The target is the UPF0102 protein COU75_02445 from Candidatus Peregrinibacteria.

Target sequence: MNHISVGKHGEALAVAYLRGIDYKIYRRNIRLGRDEIDIIAYDTIQRTLVFVEVKTRSRFDADFLPALGLTPRKKRALKRAAWKWMKDHEYDAPWRIDGIFVIGSKVFRHIRQMQ

Starting nanobody, numbered sequentially along the chain: EVQLVESGGGLVQAGDSLRLSCTASGRTSPIDIAAWFRQAPGKEREFVSVINLDLGATDYADSVRGRFSISADSAKNTVYLQMNSLKPEDTAVYYCAVDFADYVDGLSVGSGEFHWGQGTQVTVSS

Every structure and binding outcome here is a computed prediction, and none has been measured experimentally.

## Mutant 1: G112H

The first swap replaces Gly112 in the binder's CDR3. Its contacts are unknown, because the model cannot place the starting nanobody with confidence.

Computed binding goes up sharply, and this mutant becomes the current lead. His112 hydrogen-bonds to target Arg109 and packs against target Ile111. A ring with both polar atoms and a flat face can serve these two neighbors, which may help settle the pose.

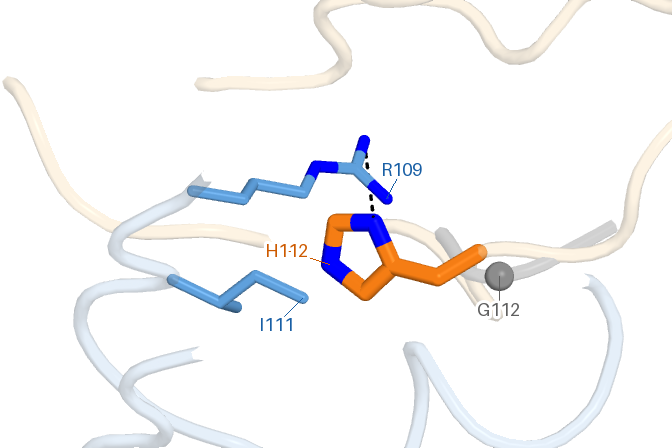
G112H beside target Arg109 and Ile111, with the old side chain gray, the new one orange and target residues blue, as in all close-ups. Each close-up shows one of several predicted models, with close polar atoms joined by dashes; some don't hold up in repeat predictions, and the text doesn't count them.

## Mutant 2: L107T

Leu107, also in CDR3, rests against target Arg112.

With threonine here, the nanobody is far less likely to bind, by the model, and the swap is dropped. No reliable pose remains. Threonine is shorter and more polar, and probably cannot cover the arginine's hydrocarbon stem as leucine does.

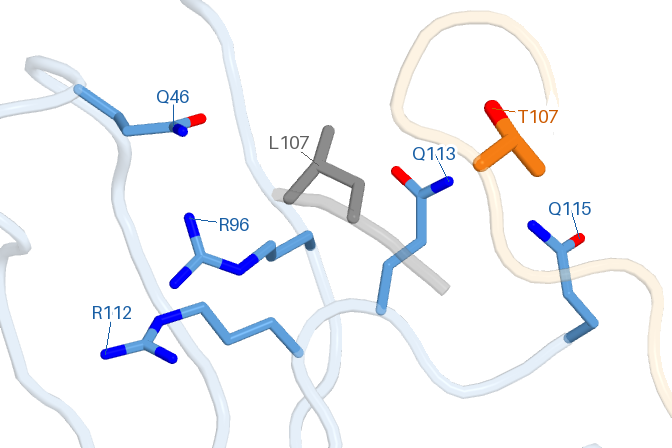
L107T laid onto the earlier pose, with target Gln46, Arg96, Arg112, Gln113 and Gln115.

## Mutant 3: A57I

In CDR2, the methyl group of Ala57 touches target Phe108.

The modelled interface improves, and A57I joins G112H in the current lead. Ile57 reaches target Lys106 as well as Phe108. Binder Phe37, Phe47 and Val50 all gain contact with target Phe64, while Phe37 leaves target Asp61 and binder Ser108 loses a backbone hydrogen bond to target Gln113. The gain may come from both the added hydrophobic surface and this reseating.

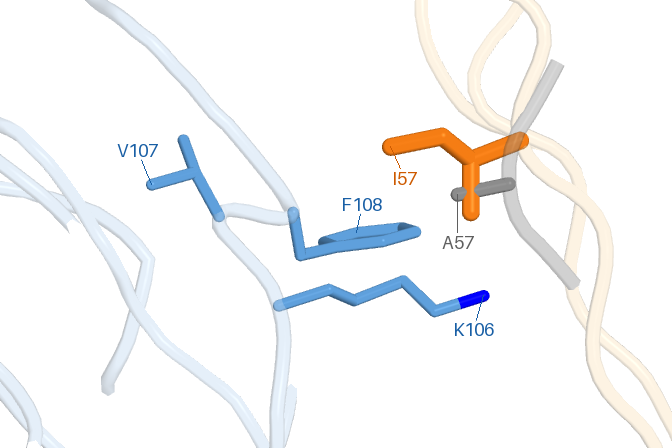
A57I with target Lys106, Val107 and Phe108.

## Mutant 4: S108Q

The binder's Ser108, in CDR3, forms a backbone-to-backbone hydrogen bond with target Arg112.

Computed binding is essentially unchanged, so serine stays. Gln108 only grazes Arg112. The original bond does not involve the side chain, and its weakening has little apparent cost.

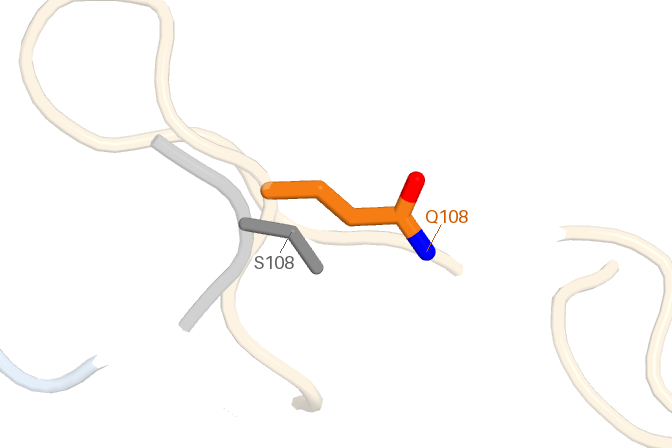
S108Q, with no target residue near enough to draw.

## Mutant 5: I31D

Ile31 in CDR1 has no consistent contact with the target.

The mutant is far inferior by the score and is set aside. Asp31 makes a backbone hydrogen bond to target Arg109, and binder Leu55 picks up target Val107. These additions do not explain the decline; perhaps isoleucine supports the shape of its own loop.

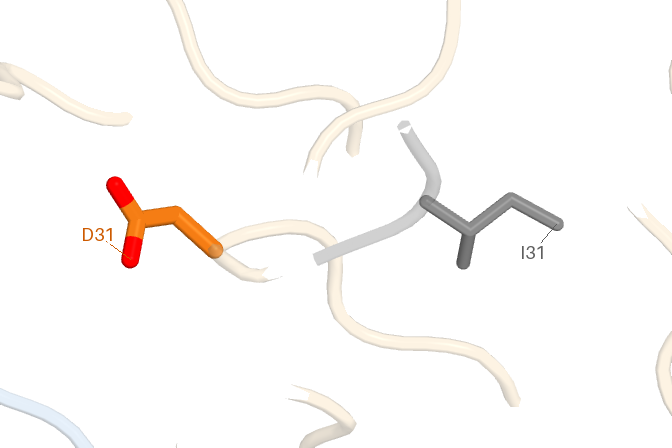
I31D, with the old binder laid onto the new pose and no target residue near enough to draw.

## Mutant 6: D99Y

Asp99 in CDR3 forms a salt bridge with target Arg109.

The score holds about level, and the current lead stands. Tyr99 hydrogen-bonds to the backbone of target Leu65 and packs against Leu65, Leu68 and Arg109. Binder Ala35 also gains target Phe64, and binder Leu55 gains target Val107 and Phe108. The extra packing seems to compensate for the lost charge pair without surpassing it.

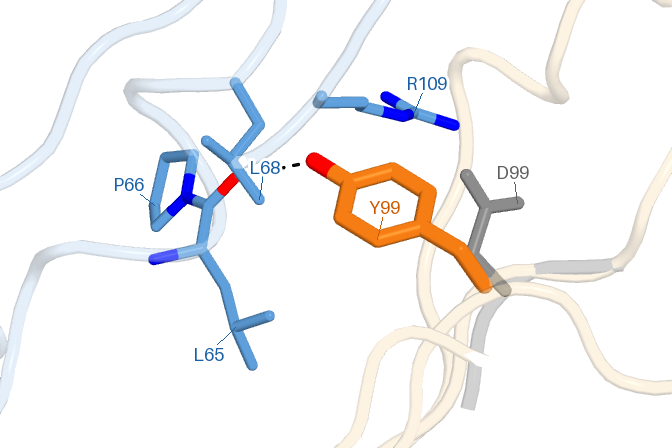
D99Y with target Leu65, Pro66, Leu68 and Arg109.

## Mutant 7: D105G

Another CDR3 aspartate, Asp105, makes no lasting target contact.

The swap is computed to be neutral and is not kept. Gly105 likewise has no steady partner, suggesting this side chain contributes little. Binder Leu107 loses its packing on target Arg112 without a clear penalty, so that contact alone may not explain the effect of L107T.

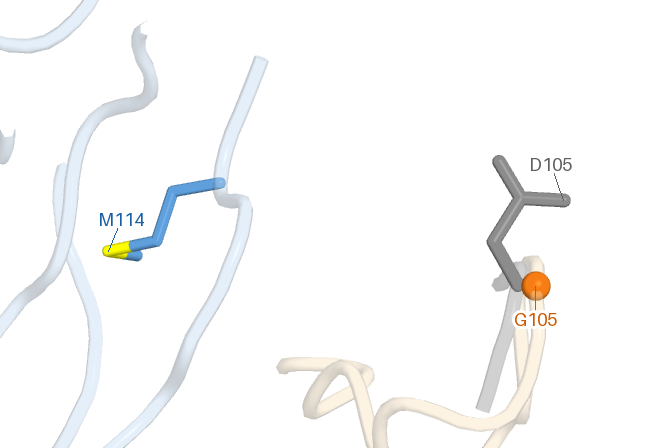
D105G with target Met114.

## Mutant 8: V50F

Val50 in CDR2 touches three target phenylalanines: Phe60, Phe64 and Phe108.

The modelled interface deteriorates badly, and valine is retained. Phe50 keeps only Phe108. Binder Phe37 and Phe47 both lose target Phe64, with Phe37 moving to target Phe60 and Asp61 and Phe47 leaving Asp61. Binder Asp59 picks up target Lys106. The ring is probably too large for this aromatic cluster and pushes it out of register.

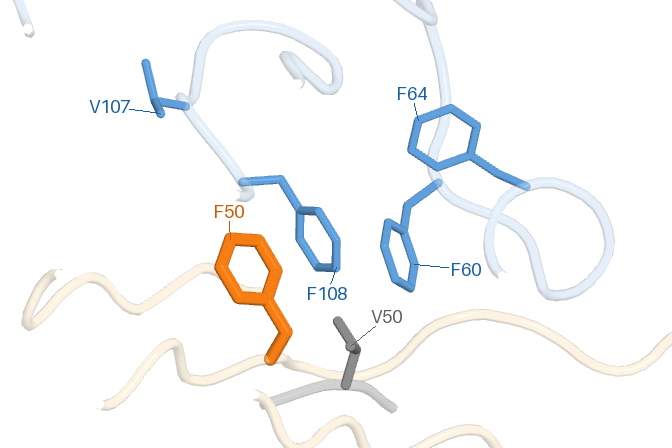
V50F with target Phe60, Phe64, Val107 and Phe108.

## Mutant 9: D32Y

From CDR1, Asp32 makes its own salt bridge to target Arg109.

Computed binding goes down, leaving the current lead in place. Tyr32 packs against Arg109, and binder Leu55 gains target Phe108. Unlike Tyr99, this tyrosine finds no additional partners, which may be why it cannot make up for the missing charge.

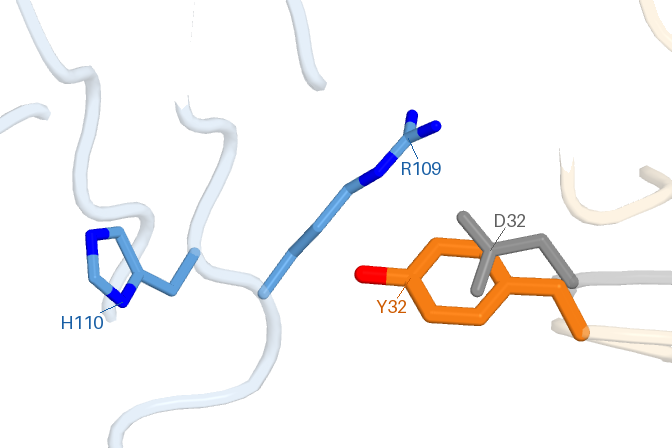
D32Y with target Arg109 and His110.

## Mutant 10: D59S

Asp59 in CDR2 lies against target Phe60.

By the model, the mutant is about as likely to bind as the current lead, which keeps aspartate. Ser59 preserves the same contact, so the negative charge appears unnecessary here.

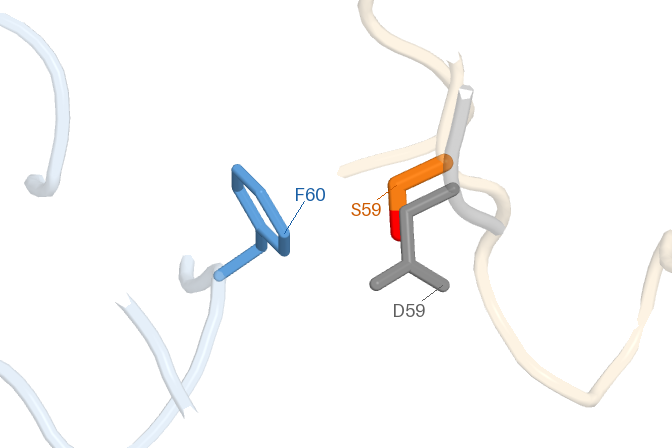
D59S with target Phe60.

## Mutant 11: A35L

Ala35, in CDR1, lightly brushes target Phe64 and Leu65.

Leucine is computed to be highly unfavorable and is discarded. Leu35 meets target Phe60 instead. Binder Phe37 and Phe47 lose target Phe64, and contact with target Asp61 passes from Phe47 to Phe37, while binder Asp99 packs against target Arg109. The resemblance to V50F suggests that added bulk displaces Phe64.

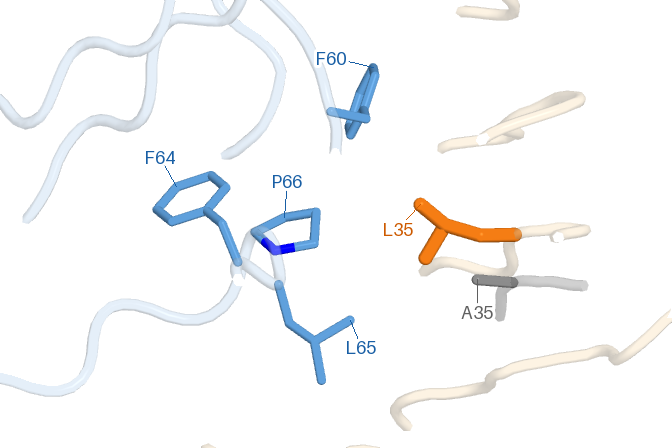
A35L with target Phe60, Phe64, Leu65 and Pro66.

## Mutant 12: A35M

This swap puts flexible, unbranched methionine in place of the same Ala35, at the edge of target Phe64 and Leu65.

Computed binding drops steeply, so alanine remains. Met35 reaches target Phe60 and Leu65, but binder Phe37 and Phe47 again lose Phe64 and trade the Asp61 contact. Since both larger residues have this effect, size is a likelier cause than branching.

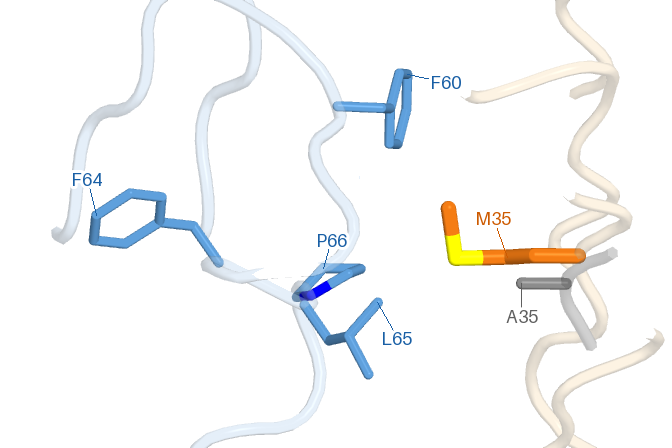
A35M with target Phe60, Phe64, Leu65 and Pro66.

## Mutant 13: L55V

Leu55 in CDR2 leans on target Arg109.

The mutant proves much inferior by the score and is not carried forward. Val55 loses Arg109 and only skims target Phe108, although binder Ala35 gains target Phe64. Valine is hydrophobic too, but probably too short to reach the arginine.

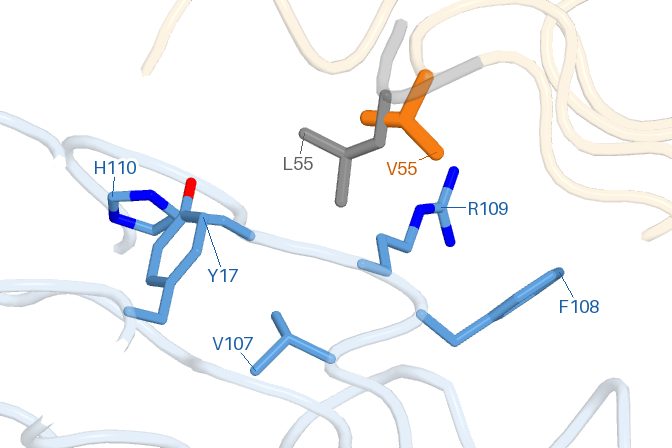
L55V with target Tyr17, Val107, Phe108, Arg109 and His110.

## Mutant 14: N52I

Asn52 in CDR2 hydrogen-bonds to the backbone of target Phe108 and also packs against that residue.

The swap is computed to be strongly unfavorable, and asparagine stays. The model no longer settles on a pose. Isoleucine's side chain cannot hydrogen-bond, so it likely leaves a backbone group on the target strand without a partner.

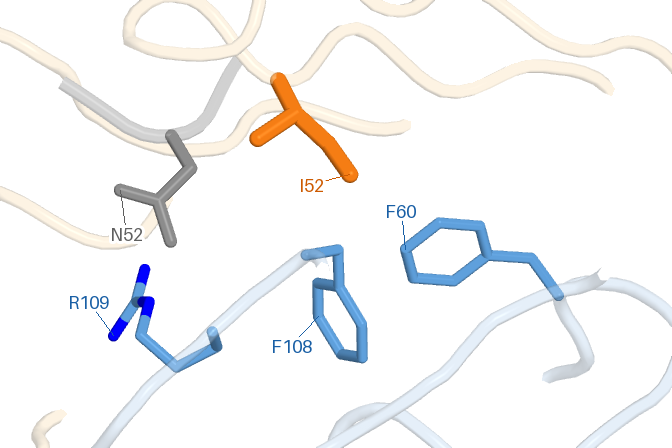
N52I with target Phe60, Phe108 and Arg109.

## Mutant 15: L55M

Here methionine replaces Leu55, the CDR2 residue resting on target Arg109.

Computed binding hardly moves, and leucine is kept. Met55 holds Arg109 and adds target Tyr17. Together with L55V, this suggests that the position needs enough length to reach the arginine, with little to gain beyond that.

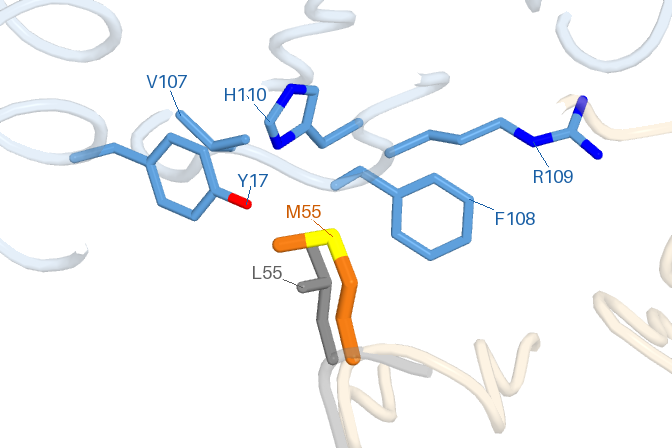
L55M with target Tyr17, Val107, Phe108, Arg109 and His110.

## The resulting design

The best design overall carries G112H and A57I. It is far superior to the start by the score, and its predicted interface is moderately confident.

Final sequence: EVQLVESGGGLVQAGDSLRLSCTASGRTSPIDIAAWFRQAPGKEREFVSVINLDLGITDYADSVRGRFSISADSAKNTVYLQMNSLKPEDTAVYYCAVDFADYVDGLSVGSHEFHWGQGTQVTVSS

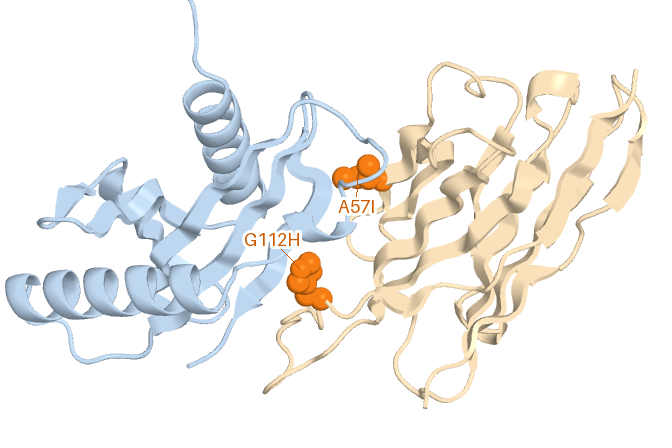
The whole final complex, with the target pale blue, the binder pale orange and the side chains that differ from the start as orange spheres.

## What the predictions favor

The target's Phe60, Phe64, Leu65 and Phe108 call for closely fitted hydrophobic side chains. The binder supplies framework Phe37, Phe47 and Trp116, along with Ile33, Val50, Ile57 and Phe114. The predictions favor isoleucine over alanine at 57, but small residues at 35 and 50, where every enlargement tried costs the framework its hold on Phe64.

Target Arg109 is best met with both charge and packing: aspartate at binder position 32, aspartate or tyrosine at 99, and leucine or methionine at 55. Histidine is strongly favored over glycine at 112, although its early contacts are not evident in the final model. Binder Asn52 and Ser108 hydrogen-bond to the target's backbone, and framework Arg45 pairs with target Asp63.

Binder positions 59, 105 and 108 tolerate the swaps tried. The predictions argue against crowding the aromatic cluster, removing the charge at 32 or the amide at 52, shortening Leu55 or Leu107, and putting aspartate at 31.